Student: What are the starting sequences?
The target, a bacterial CoA-binding protein: MNPTEYGLIAVVGVSDNASKYGYKIFRDLLKAGYPVKGVNPKGGFVLGNRLYPSLDEIEKRPDLVITVIPPDATVAVIEQCNKLGIKTVWMQPGSESPAALKKAKLYGIKTVTACFMVQKGVW
The 66-residue minibinder: QRPDFERMSEAELEAYFIRFLLRRLGAKSEAQARAVLERYVRLQGLSSEEALREFVRDFVDDVLAR

In silico complex, binder last:
Amino acid sequence: MNPTEYGLIAVVGVSDNASKYGYKIFRDLLKAGYPVKGVNPKGGFVLGNRLYPSLDEIEKRPDLVITVIPPDATVAVIEQCNKLGIKTVWMQPGSESPAALKKAKLYGIKTVTACFMVQKGVW
Amino acid sequence: QRPDFERMSEAELEAYFIRFLLRRLGAKSEAQARAVLERYVRLQGLSSEEALREFVRDFVDDVLAR
């Protein structure tokens, strides 16, 4: 496995609740050695890692964004990705919306609506 | 439609989760889905039917609740 294959990954929707999909994704990207930052508007810490309140507070621009948030919040993330020049967004199952997909297409942002962990063989 | 996880055998839980990986999470083949299940079971120490049931129920419910 090449840990830098996808560049810096940002996971939007990381929870400190271990039963949650976003926690599992973040934990298992860390365990696999990927460079990853977690985003949660509340901030906080998960597994000894600071969570950033927003994508723009991550010092290095992420190369890939994974969303694991409610669909109604995903449009705002797409808008922020456009502002920051982020070109690839993976919407986990349950995070996609027609509005977010339409906005991403307008901005030329590549989207995938599937589980990154499953499709890329991290799990 | 959410199945009744409490009535499912271990084999039924595994078969359901394999289909969930294929249909909802984007696994590319049944073989890949099986490998994911086997790896995740091993990593999480899911050594009993009850542990597997709880894992599958919680995971599926979290994904579908969004």

And where do they meet?

Tutor: The target offers a nonpolar patch around Y21, P93, C115, V118 and W123, bordered by charged K20, K24, R27 and D28. The binder meets it mainly through helices 2 and 3 and the loop after helix 1. Every structure and outcome here is a computed prediction, plausible but untested by experiment.

Student: Could G26A with A27G cost the binder some grip?

Tutor: Yes, the predicted grip loosens. The parent sequence, our best so far, hydrogen-bonds to target Q119 through G26's backbone. Moving the glycine may strain this loop, but the variant's placement is uncertain.

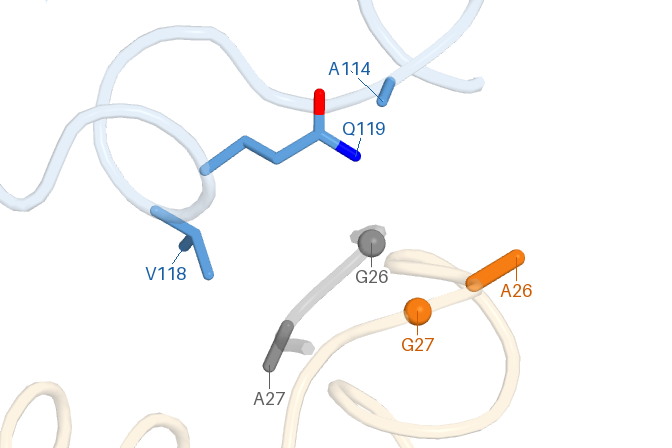
G26A and A27G overlaid on the parent's pose near target A114, V118 and Q119, with old side chains gray, new ones orange and target residues blue. These views use one predicted model apiece and draw its polar contacts as dashes; some don't hold up in repeat predictions, and the text doesn't count them.

Student: Suppose we swap in R24D, Q32H and Q44H. An upgrade?

Tutor: No, a predicted downgrade. Binder Q32 hydrogen-bonds to target V118's backbone, while the other two only graze the target. Without a reliable pose, we can't assign blame.

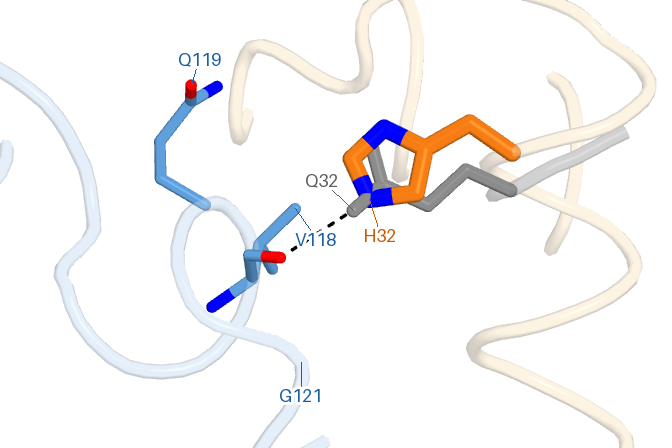
Q32H beside target V118, Q119 and G121.

Student: How would L25K, Q32E and V63Y change the interaction?

Tutor: They are expected to weaken it. Binder L25 nestles against target P93, C115 and V118, and V63 against Y21. Charge or extra bulk may fit poorly there, though the new arrangement is unclear.

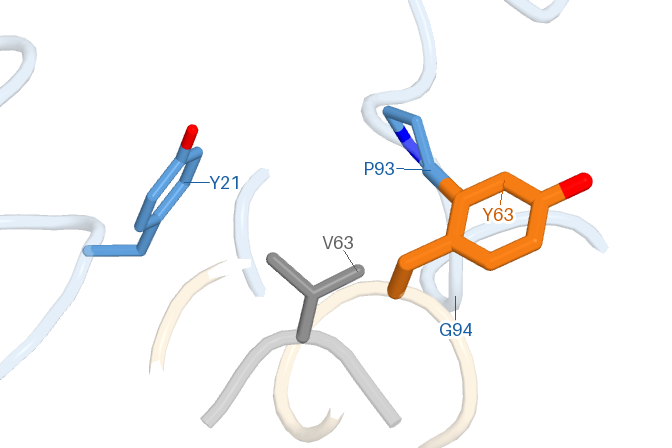
V63Y beside target Y21, P93 and G94.

Student: Do Q1S and Q44E strengthen or weaken the complex?

Tutor: They strengthen it in the model, and both enter the parent sequence. On helix 2, Q44 only brushes target R27, whereas negatively charged E44 forms salt bridges with K24 and R27. Binder R39 also pairs with target D28. Position 1 makes no lasting contact, so E44 is the likelier cause, though it isn't tried alone.

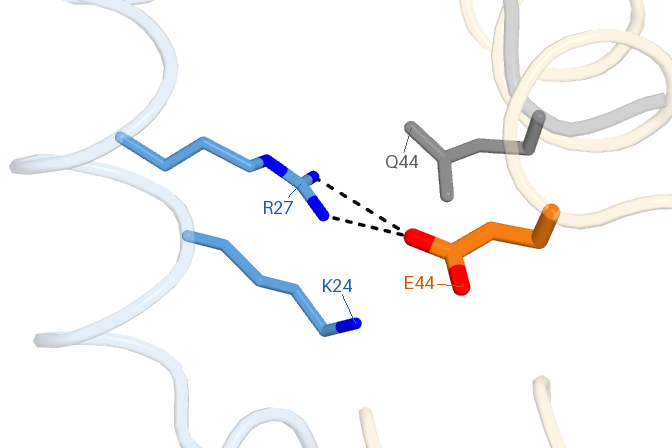
Q44E with target K24 and R27.

Student: Does the L25M variant hold on more tightly?

Tutor: Seemingly yes, by prediction, and we keep it. Methionine retains leucine's contacts with target P93, C115 and V118, reaches Y21 too, and makes a backbone hydrogen bond with C115. Its longer, flexible side chain probably fills the patch better, outweighing hydrogen bonds lost elsewhere to Q119 and W123.

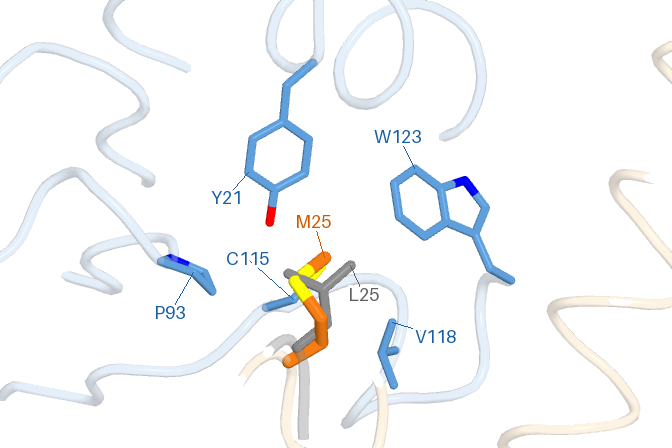
L25M among target Y21, P93, C115, V118 and W123.

Student: What would you anticipate from K28M with V63N?

Tutor: A steep predicted decline, with no dependable pose. Binder K28 hardly reaches target Q119, but V63 rests on Y21 and P93. Polar asparagine against those rings is the likelier culprit.

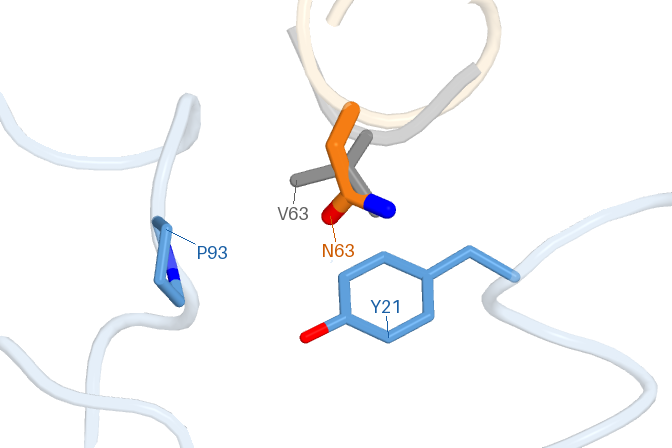
V63N beside target Y21 and P93.

Student: Could G26A alone cost some grip?

Tutor: Yes, the modelled grip loosens sharply. Glycine skims target V118 and Q119, while alanine makes a backbone hydrogen bond to Q119, so the contacts don't explain the drop.

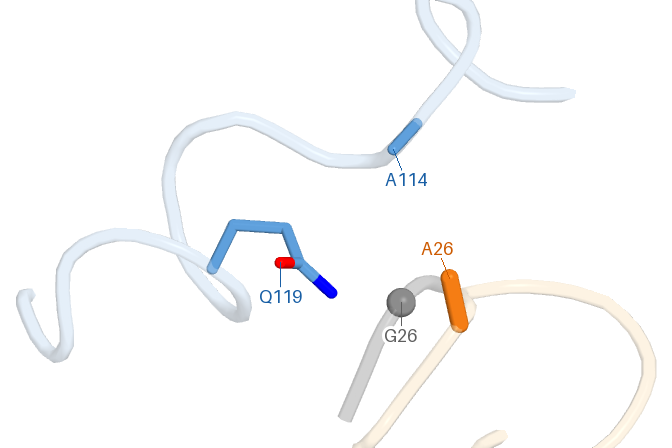
G26A near target A114 and Q119.

Student: Would L21F, G26A and Y40L together be an upgrade?

Tutor: Yes, a predicted upgrade, and all three carry forward. Binder position 21, on helix 1, goes from grazing target V118 to pressing on V118 and W123, and A26 meets A114. The smaller L40 leaves target K24 but keeps W123, while binder V36 gains V118 and L43 gains D28 and K31. M25 loses its backbone hydrogen bond. No single mutation earns the credit, and G26A's effect appears to depend on its company.

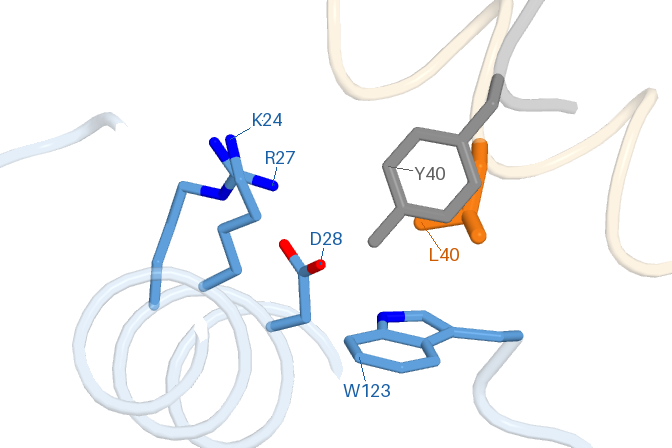
Y40L with target K24, R27, D28 and W123.

Student: How would F59M change the interaction?

Tutor: It likely wouldn't change the predicted binding, so the parent sequence keeps F59. On helix 3, phenylalanine lies against target Y21, K24 and W123. Methionine loses K24 but still covers both aromatic rings, which may be enough.

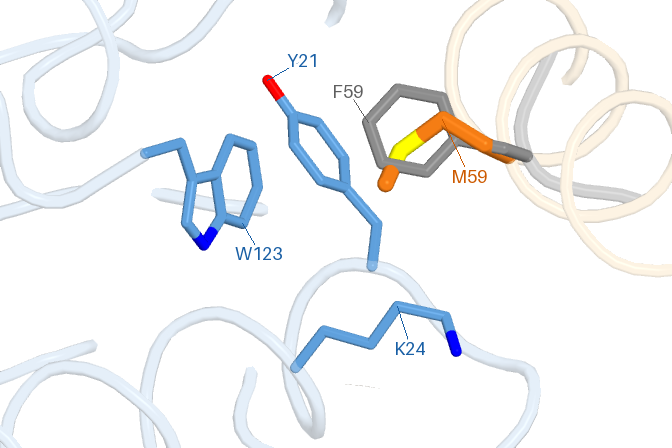
F59M among target Y21, K24 and W123.

Student: Do F21L, Q32H and V63I strengthen or weaken the complex?

Tutor: They are predicted to strengthen it, and we adopt all three. Restoring binder L21 gives up close contact with target V118 and W123. H32 leans on V118 instead of hydrogen-bonding to it, and I63 keeps valine's partners, Y21 and P93. Binder D58 also gains target S19, while A26 loosens from A114. Isoleucine's extra carbon may fit more snugly, but its share isn't isolated.

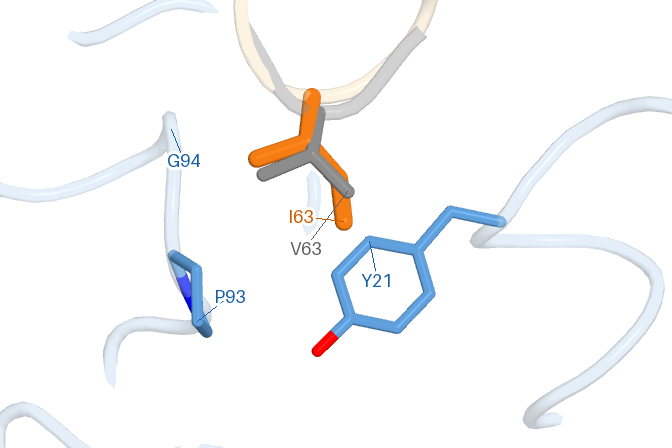
V63I beside target Y21, P93 and G94.

Student: Does the F59R variant hold on more tightly?

Tutor: Seemingly not; its computed grip loosens. Like methionine, arginine keeps target Y21 and W123 and loses K24, so its positive charge near that lysine may be the difference. Binder E44 also ends up near the like-charged target D28, and R24 and L43 lose packing.

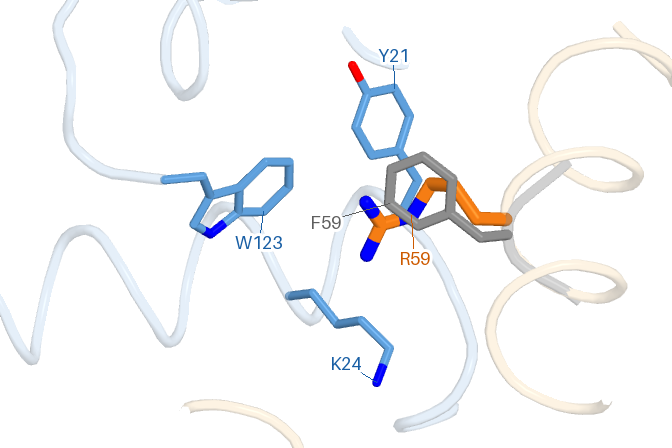
F59R among target Y21, K24 and W123.

Student: What would you anticipate from A26T, R39L and L43A?

Tutor: A large predicted decline. Binder A26 makes only glancing contacts, but R39 lies on target W123 and hydrogen-bonds to V122's backbone, and L43 rests on D28 and K31. Shortening both probably removes support from helix 2, though the pose is unresolved.

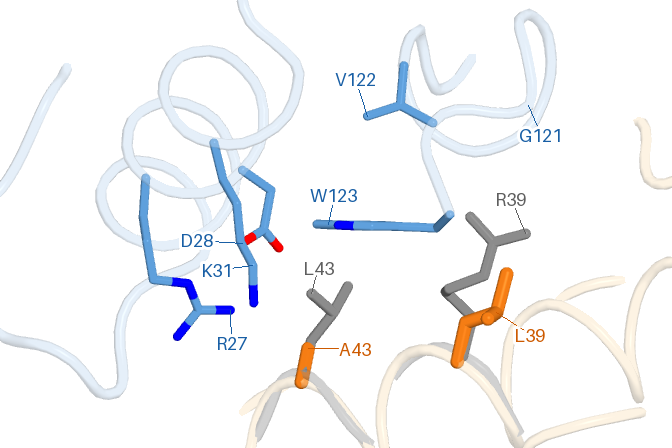
R39L and L43A overlaid on the parent's pose near target D28, K31, V122 and W123.

Student: Could M25G, V36L and F59L cost some grip?

Tutor: Yes, much of the predicted grip goes, and no trustworthy pose emerges. Glycine removes the side chain covering target Y21, P93 and C115, plausibly leaving a hole. Binder V36 and F59 both touch target W123, so reshaping them may contribute.

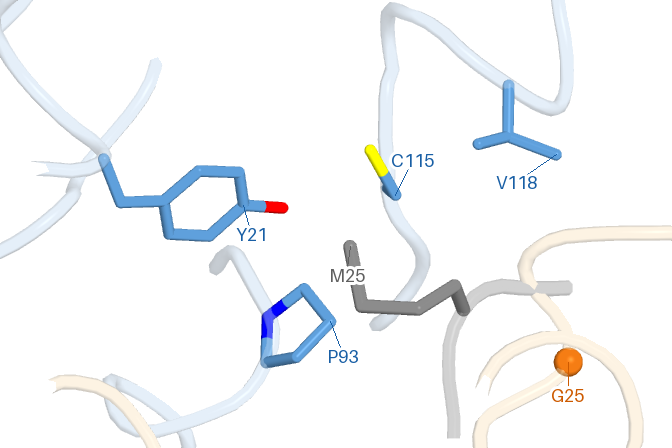
M25G overlaid on the parent's pose among target Y21, P93, C115 and V118.

Student: Suppose we swap in H32F, L40S and E44R. An upgrade?

Tutor: No, a major downgrade in the model, with uncertain placement. Phenylalanine adds bulk by target V118, serine offers W123 little nonpolar surface, and arginine would presumably repel K24 and R27, which glutamate attracts.

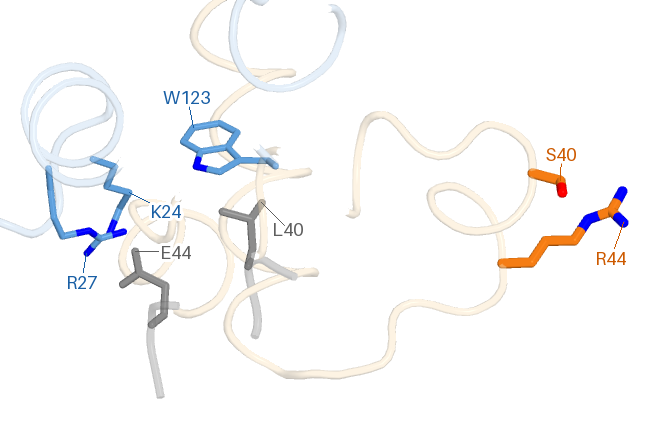
E44R and L40S overlaid on the parent's pose near target K24, R27 and W123.

Student: How would A27E, L40T and E44D change the interaction?

Tutor: They are predicted to weaken it greatly. Aspartate keeps the charge but may be too short for target K24 and R27. Threonine may cover W123 poorly, and E27 adds charge near V118. Lacking a firm pose, these remain guesses.

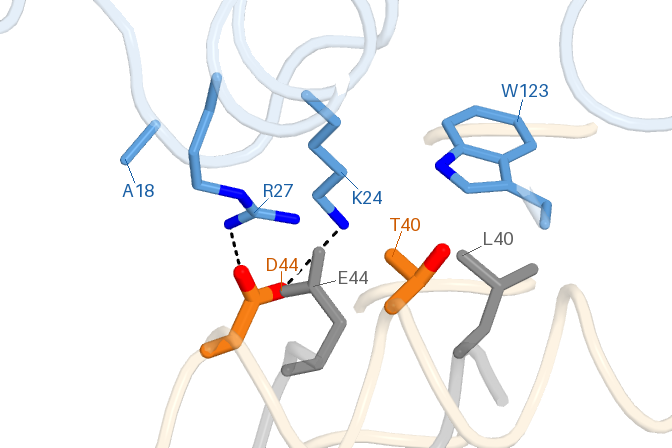
E44D and L40T near target K24, R27 and W123.

Student: Do R24Y, F59Y and D62E strengthen or weaken the complex?

Tutor: They weaken it markedly in the prediction. At binder position 24, tyrosine loses arginine's salt bridge to target E96 and most contact with P93. Y59 keeps only W123, losing Y21 and K24. E62 still hydrogen-bonds to target Y21's backbone but loses aspartate's salt bridge to K20. These losses probably add up.

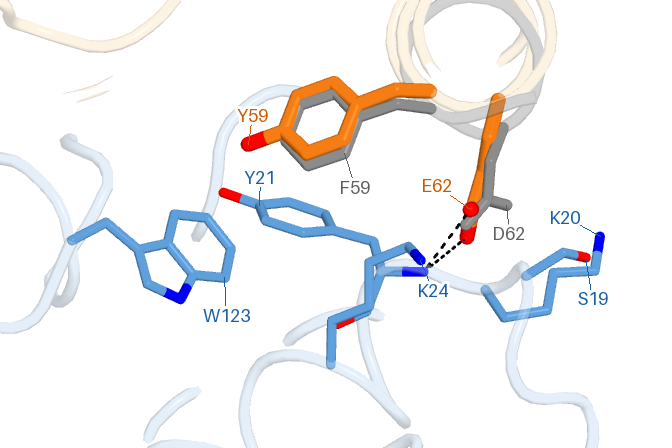
D62E and F59Y with target S19, K20, Y21, K24 and W123.

Student: Which design is best overall?

Tutor: The one from step 10, carrying Q1S, L25M, G26A, Q32H, Y40L, Q44E and V63I. It is predicted to bind far better than the start, with a confidently modelled interface.
Its sequence: SRPDFERMSEAELEAYFIRFLLRRMAAKSEAHARAVLERLVRLEGLSSEEALREFVRDFVDDILAR

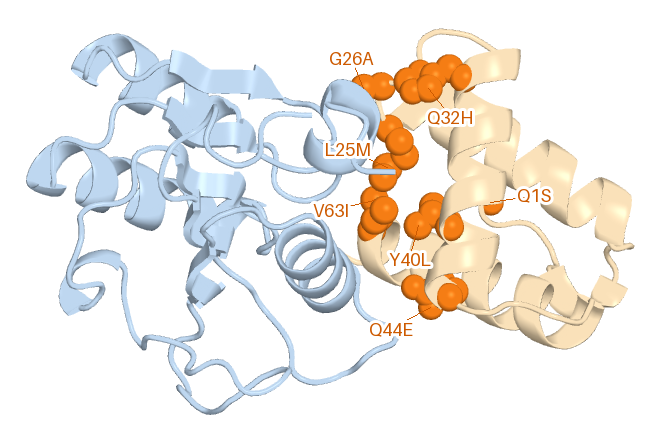
The final complex, with the target pale blue, the binder pale orange and side chains that differ from the start as orange spheres.

Student: So what does this target want from a binder?

Tutor: The predictions favor a nonpolar center: methionine at binder position 25 and isoleucine at 63 over target Y21 and P93, phenylalanine or methionine at 59 against Y21 and W123, and V36 and L40 on W123, supported by R39. Around it, they favor complementary charges, with binder E44 facing target K24 and R27, D62 facing K20, and R24 facing E96.

They disfavor arginine at 59 and, judging from combined mutations, small or polar replacements in the center, a shortened or reversed charge at 44, and giving up the flanking salt bridges. Alanine at 26 is favored only alongside other changes.